Side-chain changes in a nanobody against a PASTA domain-containing protein

An arginine on one of the target's strands stood out in the modelled site, paired with acidic side chains from the binder and flanked by hydrophobic ones. The target was a PASTA domain-containing protein from Bacillota, possibly a single domain of it, and the binder was a 117-residue nanobody. All complexes were modelled, and all binding outcomes were predicted from them rather than measured.

Target sequence: MDDIIDGLPETTNGKGVARNFESTGDFEQTIRDFDALNPIDVKEIQTKYGSGKVGKLSDGTTVVARPGSTTGGATLEIRVSNRKVYKIRY

Starting nanobody: QLQLVESGGGLVQAGGSMRLSCAASGFINDVDVGWHRQAPGKQRELVAKIDLAYPSYDDSVKGRFTISRDNTKNTVYLQMNSLKVEDTAVYYCAAIDFTDINPKEYWGQGTQVTVSS

Structure prediction before any mutation:
């Protein structure tokens, strides 16, 4: 978990529960980062921007790879709880 | 702005079954959706939810209730089997959209479920 955000600039805006980070690459890199977390029970989900993946980590954390966002690029979302969410924007 | 409308409630005998529906006015494909209920004099409680693709249930309804979603119809269902008088409540559909910087909650107006013995 900490390794994936280590060294990434944080762009969190305001008081929301989500912390936002910027990374480089495209959806292919997003999927590699998703896979590197070793998620289980992986499923395809349909998002507004195309097909993505969702999975579970051993501690119950939900991870989501999406091919796009309202800001245009792919995202990796790491939802530790409803109140502790990390978003990496590619 | 997402709008949610529940339907399917009513009167049912204990041991019976009922299916609730929640029609959404927009995409619910990658938001969290769920059902809450509030019995008279009690606090509203989460009954079941789909956390993206992963359903979860309150212990009091596990094995009896099943939540599902039809993304082509923007509709969430709660199949309720082996109903008990304790399940009597107003049932609310809710959605939480985490895709924005701040999560946004959306609630329906509720549908009454009454279980008689």
């Amino acid at each position: 978990m900490d390794d994936i955000i280590d060294g990434l600039p944080e762009t969190t805006n305001g008081k929301g529960v989500a912390r936002n980070f910027e990374s480089t690459g495209d959806f292919e890199q997003t999927i590699r980062d998703f896979d590197a977390l070793n998620p289980i029970d992986v499923k395809e989900i349909q998002t507004k921007y195309g097909s993505g993946k969702v999975g579970k980590l051993s501690d119950g954390t939900t991870v989501v790879a999406r091919p796009g966002s309202t800001t245009g690029g792919a995202t990796l979302e790491i939802r530790v709880s409803n109140r502790k969410v990390y978003k990496i924007r590619y | 702005q997402l709008q949610l409308v529940e339907s399917g409630g009513g009167l049912v005998q204990a041991g019976g079954s009922m299916r609730l529906s929640c029609a959404a006015s927009g995409f619910i494909n990658d938001v969290d959706v769920g059902w809450h209920r509030q019995a008279p004099g009690k606090q509203r409680e989460l009954v079941a939810k789909i956390d993206l693709a992963y359903p979860s249930y309150d212990d009091s309804v596990k094995g009896r209730f099943t939540i599902s979603r039809d993304n082509t119809k923007n509709t969430v269902y709660l199949q309720m089997n082996s109903l008990k008088v304790e399940d009597t409540a107003v049932y609310y559909c809710a959605a939480i959209d985490f895709t924005d910087i701040n999560p946004k909650e959306y609630w329906g107006q509720g549908t009454q479920v009454t279980v008689s013995s």

Residues were numbered sequentially along each chain, not by an antibody scheme. That arginine, target Arg79, formed salt bridges with binder Asp32 in CDR1 and Asp51 in CDR2, while binder Leu52 and Phe98 lay against it. Nearby, binder Tyr54 hydrogen-bonded to the backbone of target Asp41, Val54 and Gly55. Each change was made on the best design so far, called the template.

Trial 1 suggested that F98Q might leave the binder about as potent as the template. In CDR3, Phe98 had rested against target Arg79, Asn82 and Val85. Glutamine kept only the backbone hydrogen bond to target Lys87, and binder Pro103 also came away from target Val17. The ring's packing therefore seemed dispensable here. The template stayed as it was.

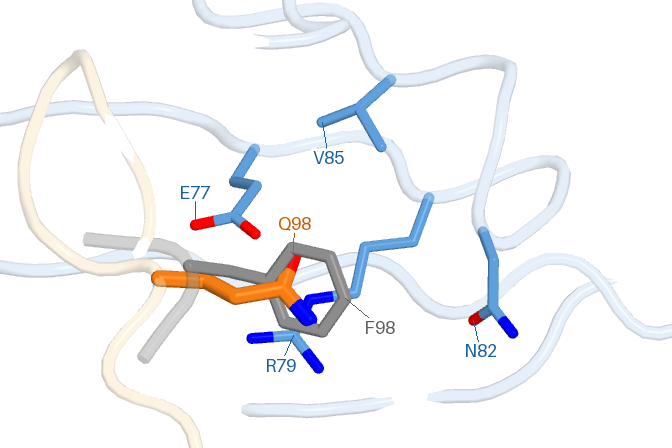
F98Q, with the old side chain in gray, the new one in orange, and target Glu77, Arg79, Asn82 and Val85 in blue. The close-ups each come from a single predicted structure, whose polar contacts are dashed; the text follows the consensus of the predictions, so the two can differ.

As a result of N102R in trial 2, predicted affinity held about level. Asn102 in CDR3 had only grazed target Gly16 and Val17, and arginine found no lasting partner. Little was lost or gained, and the change was not kept.

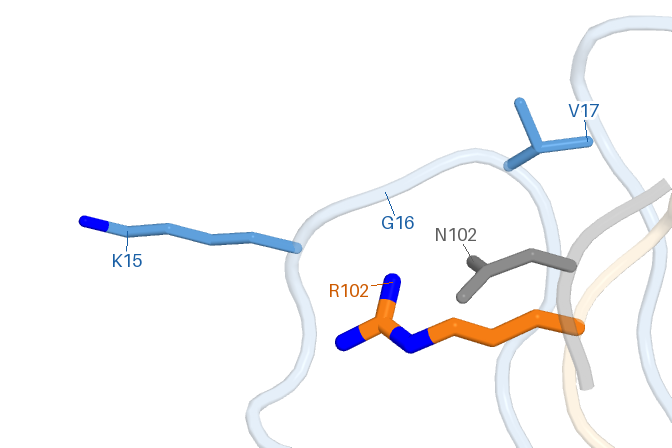
N102R beside target Lys15, Gly16 and Val17.

Introducing L52W in trial 3 was predicted to lower binding. Leu52 in CDR2 had nestled against target Val54, Val64 and Arg79. The tryptophan variant could not be placed reliably on the target, so its contacts were unknown, though the indole may have been too bulky for that spot. Leucine stayed.

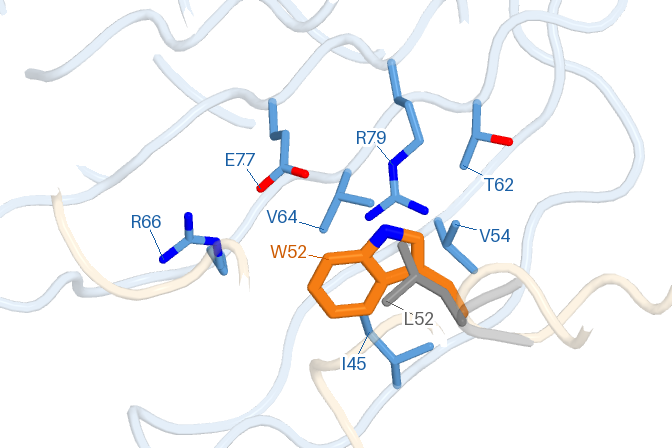
L52W among target residues including Val54, Val64 and Arg79.

With I101L in place in trial 4, computed binding was about the same as for the template. Ile101 in CDR3 had brushed target Ala18, whereas leucine leaned on target Arg89 and made a backbone hydrogen bond to target Asn20. The added contacts brought no evident benefit, and isoleucine was retained.

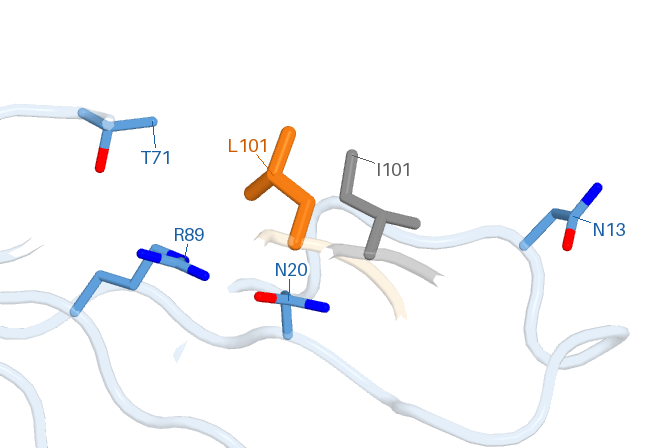
I101L with target Asn13, Asn20, Thr71 and Arg89.

In trial 5, S56T was predicted to leave potency roughly unchanged. Neither serine nor threonine at this CDR2 position engaged the target consistently, so the extra methyl group probably had little to act on. The template kept serine.

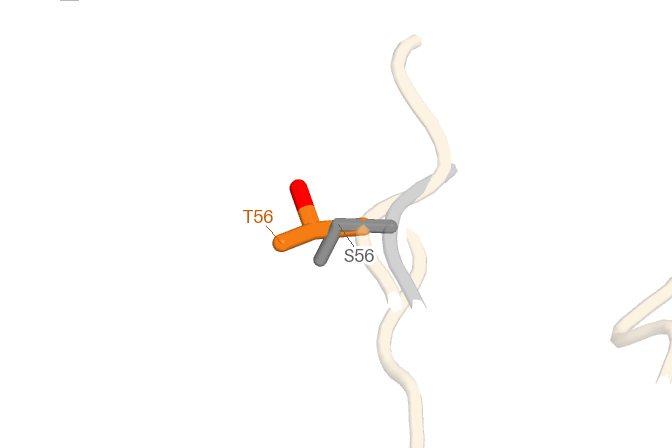
S56T, with no target residue near enough to be drawn.

As a result of D30H in trial 6, modelled affinity decreased. Asp30 in CDR1 had sat against target Thr47 and formed a salt bridge with target Arg66. Histidine gave no trustworthy model of the complex, but a larger, mostly neutral ring was plausibly a poor substitute for a carboxylate near this basic patch. The change was dropped.

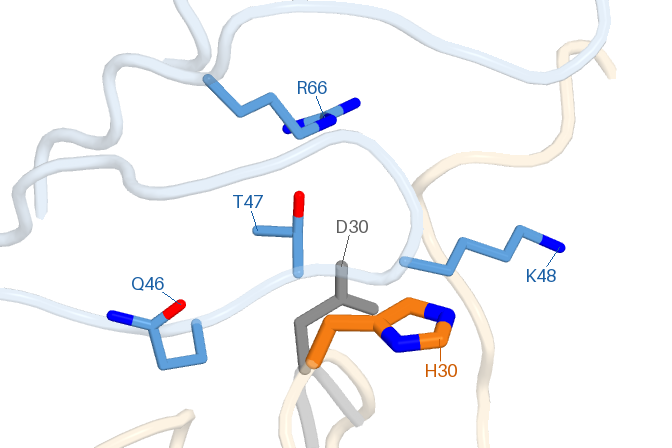
D30H near target Gln46, Thr47, Lys48 and Arg66.

Introducing D51E in trial 7 raised predicted binding. Like the aspartate before it, Glu51 in CDR2 bridged target Lys56 and Arg79, but it also lay against target Thr62 and hydrogen-bonded to it. The extra methylene apparently gave the same charge a more useful reach. Elsewhere, binder Asp30 lost its salt bridge to target Arg66, and binder Phe98 left target Asn82. This variant became the template.

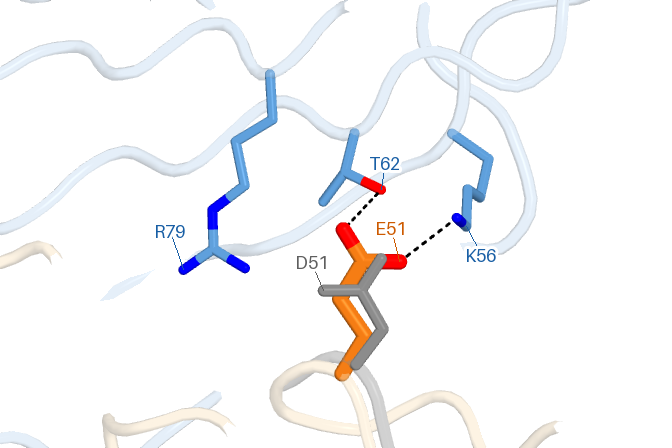
D51E with target Lys56, Thr62 and Arg79.

With P103G in place in trial 8, modelled binding was weaker than for the template. Pro103 in CDR3 had pressed on target Val17, while glycine only skimmed that residue and its neighbours. Binder Ala53 lost touch with target Lys43, and new hydrogen bonds from binder Asp30 and Lys49 did not compensate. Proline may have supplied loop stiffness as well as packing, and it was retained.

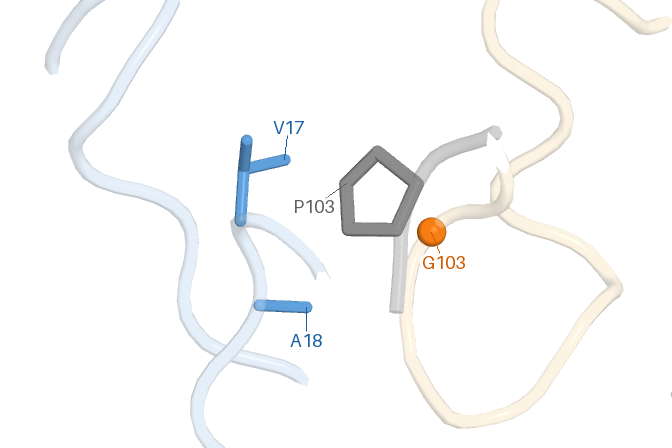
P103G beside target Val17 and Ala18.

Trial 9 indicated that D100G might render the binder more potent than the template in the models. This CDR3 position kept its backbone hydrogen bond to target Lys87. Binder Asn102 gained hydrogen bonds to the backbone of target Val17 and Ala18, and binder Phe98 returned to target Asn82. Glycine's conformational freedom may have let the loop settle more closely. The change was carried forward with D51E.

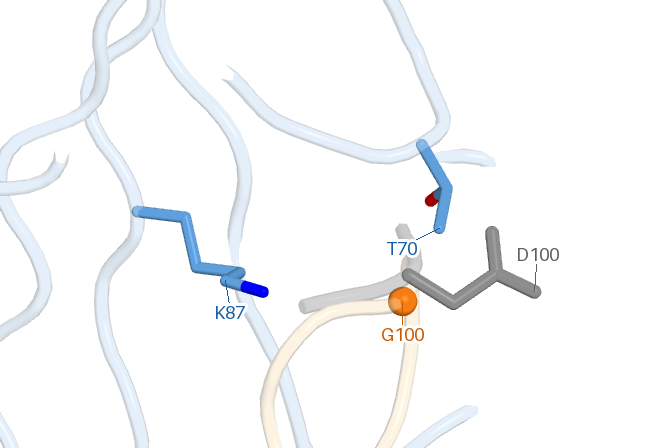
D100G near target Thr70 and Lys87.

As a result of the reversal E51D in trial 10, predicted affinity fell. Glutamate had engaged target Lys56, Arg79 and Thr62, but aspartate now held no stable contact, despite its salt bridges in the starting design. Binder Thr99 also lost its backbone hydrogen bond to target Lys87. The longer acid again seemed the better fit, and it stayed.

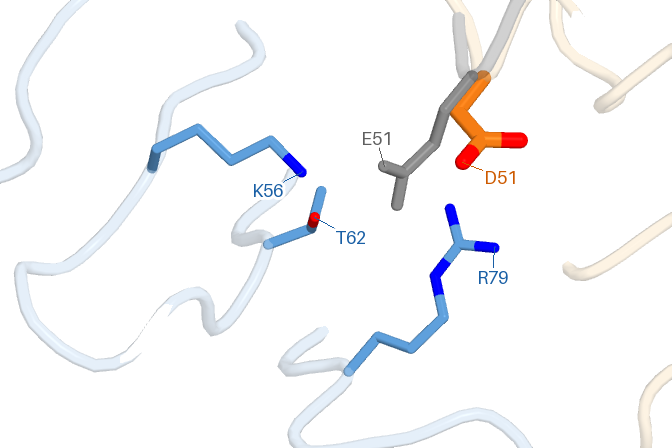
E51D with target Lys56, Thr62 and Arg79.

Introducing L52F in trial 11 was predicted to lower binding sharply. Phenylalanine kept leucine's contacts with target Val54, Val64 and Arg79 and even reached Ile45. However, binder Glu51 no longer lay against target Thr62, and binder Thr99 lost its backbone bond to target Lys87. As with tryptophan, excess bulk was a likely cause, perhaps shifting the surrounding interface. The change was rejected.

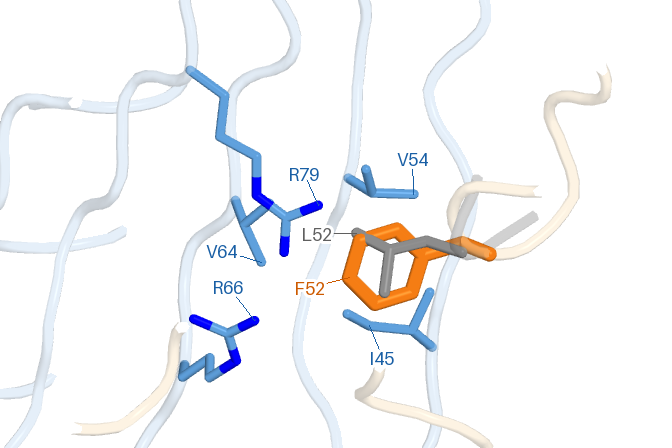
L52F among target Ile45, Val54, Val64, Arg66 and Arg79.

With F98R in place in trial 12, computed binding was weaker than for the template. Phe98 had contacted target Glu77, Arg79, Asn82 and Val85. Arginine kept the backbone bond to target Lys87 but packed only against Arg79, bringing like charges together. Binder Thr99 and Asn102 lost hydrogen bonds, although Gly100 bonded to target Arg89. Since neutral glutamine had been tolerated on an earlier template, repulsion seemed a likelier cause than loss of the ring. Phenylalanine stayed.

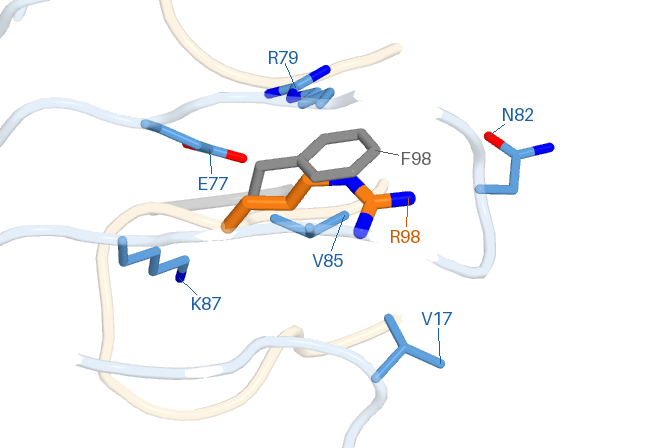
F98R with target residues including Glu77, Arg79, Val85 and Lys87.

In trial 13, T99D was predicted to render the binder more potent. Thr99 in CDR3 had offered a backbone hydrogen bond to target Lys87. Aspartate instead formed a salt bridge with target Lys48, hydrogen-bonded to target Tyr49 and the Thr70 backbone, and fitted against Tyr49, Ser69 and Thr70. Binder Asp97 also paired with Lys48 and binder Gly100 bonded to target Arg89, while binder Phe98 left target Asn82. The added acid appeared to anchor the loop at the lysine, and it joined the template.

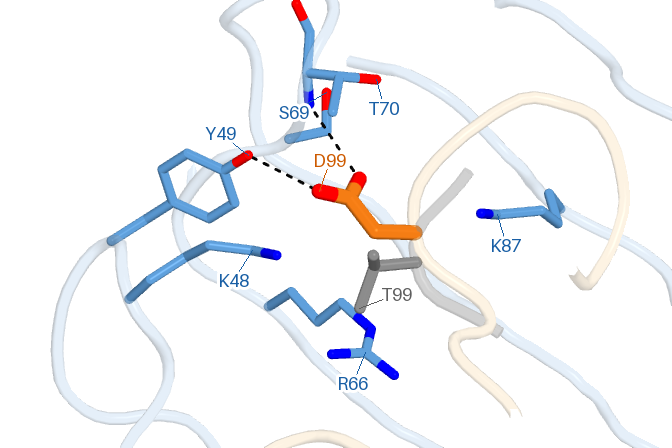
T99D with target residues including Lys48, Tyr49, Ser69 and Thr70.

After N29A in trial 14, expected affinity held roughly steady. Asparagine and alanine at this CDR1 position both made only glancing contact with target Gln46, suggesting that the amide contributed little. The template was unchanged.

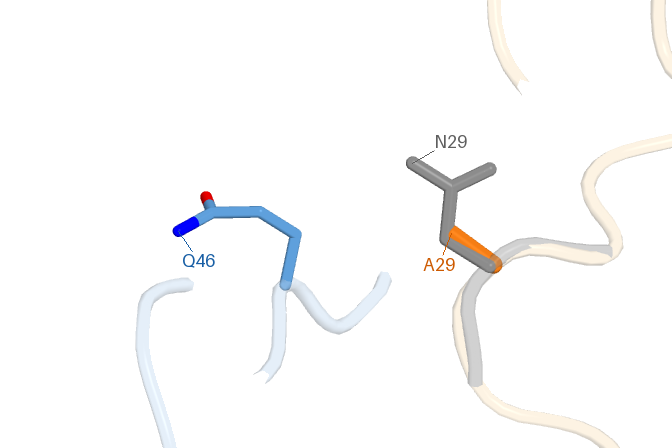
N29A beside target Gln46.

Introducing D97K in trial 15 greatly lowered predicted binding. Asp97 in CDR3 had formed a salt bridge with target Lys48, and lysine put a positive charge beside it instead. Binder Asp99 also lost its bond to the backbone of target Thr70. Turning attraction into repulsion probably outweighed a regained salt bridge between binder Asp30 and target Arg66. Aspartate was kept.

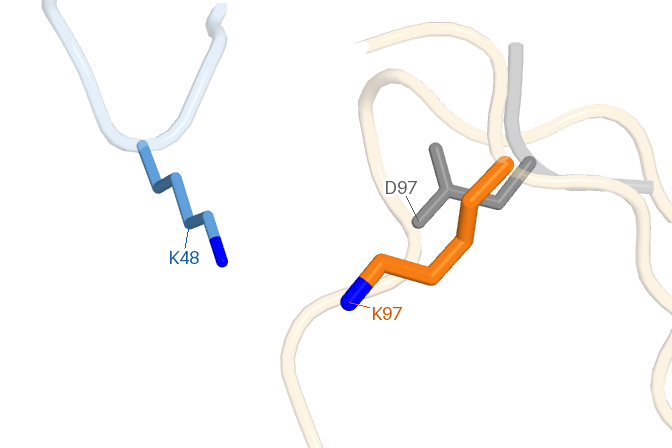
D97K beside target Lys48.

With L52N in place in trial 16, modelled binding was far weaker than for the template. Asparagine still touched target Val54 but lost Val64 and Arg79. Binder Glu51 let go of target Thr62, and binder Asp30 of the target Lys48 backbone, while new contacts from binder Ile96 and Asp99 did not make up the loss. A polar amide seemed ill suited to a valine patch, and leucine remained.

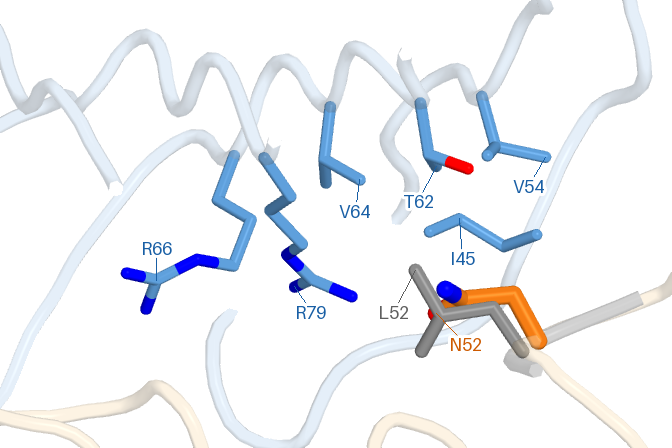
L52N among target residues including Val54, Thr62, Val64 and Arg79.

In trial 17, D30L was predicted to render the binder far less potent. Asp30 had touched target Thr47, hydrogen-bonded to the target Lys48 backbone and bonded through its own backbone to target Arg66. Leucine lay against target Thr47, Tyr49 and Arg66 without those bonds. Binder Asn29 and Asp99 gained polar contacts, but the salt bridges from binder Glu51 to target Arg79 and binder Asp97 to target Lys48 disappeared. Hydrophobic packing apparently could not replace the aspartate, which stayed.

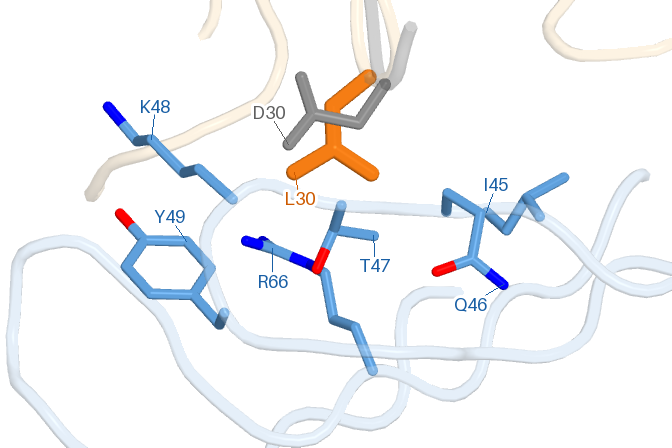
D30L with target residues including Thr47, Lys48, Tyr49 and Arg66.

As a result of D30S in trial 18, computed affinity dropped steeply. Serine kept only the contact with target Thr47. The same salt bridges from binder Glu51 and Asp97 were lost, along with the bond from binder Gly100 to target Arg89, though binder Asp99 paired with target Arg66. Being small and polar was evidently not enough, and the carboxylate may have helped align the wider interface. The change was discarded.

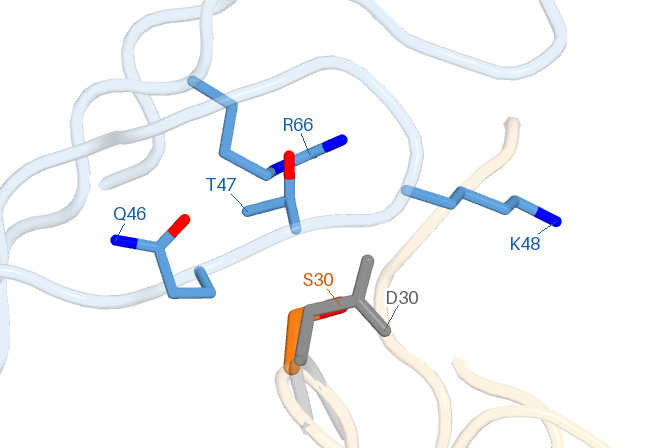
D30S near target Gln46, Thr47, Lys48 and Arg66.

The best design overall carried D51E/D100G/T99D. Its predicted binding was far better than that of the starting nanobody, and its interface was modelled with confidence.

Final nanobody: QLQLVESGGGLVQAGGSMRLSCAASGFINDVDVGWHRQAPGKQRELVAKIELAYPSYDDSVKGRFTISRDNTKNTVYLQMNSLKVEDTAVYYCAAIDFDGINPKEYWGQGTQVTVSS

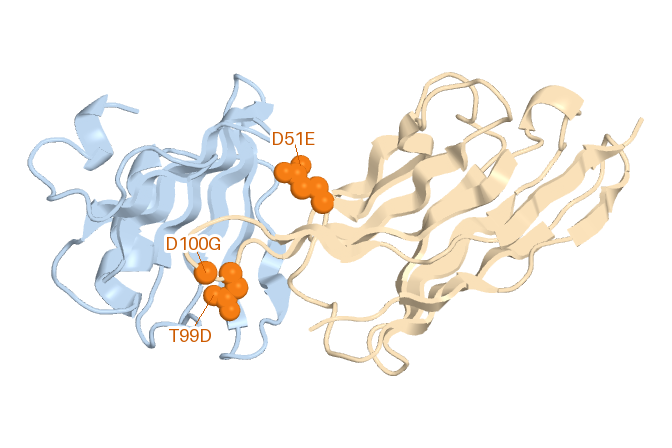
The whole final complex, with the target in pale blue, the binder in pale orange and the side chains changed by D51E/D100G/T99D as orange spheres.

The predictions favored a binder that met this target's lysines and arginines with well-placed acids. Glutamate suited binder position 51 better than aspartate, reaching target Lys56, Arg79 and Thr62. Aspartates at binder positions 97 and 99 shared target Lys48, and aspartate at 30 outperformed histidine, leucine and serine. Against target Val54 and Val64, binder position 52 did best with leucine, a medium-sized aliphatic side chain. In CDR3, glycine at 100 and proline at 103 were preferred, in a stretch held largely by backbone hydrogen bonds. Binder Asp32 and Tyr54 also contributed to the final interface but were never varied.

Binder positions 29, 56, 101 and 102 tolerated the changes tried, as 98 did glutamine. The predictions disfavored positive charge at 97 or 98, aromatic bulk or a polar amide at 52, and loss of the acid at 30, even where the replacement touched more of the target.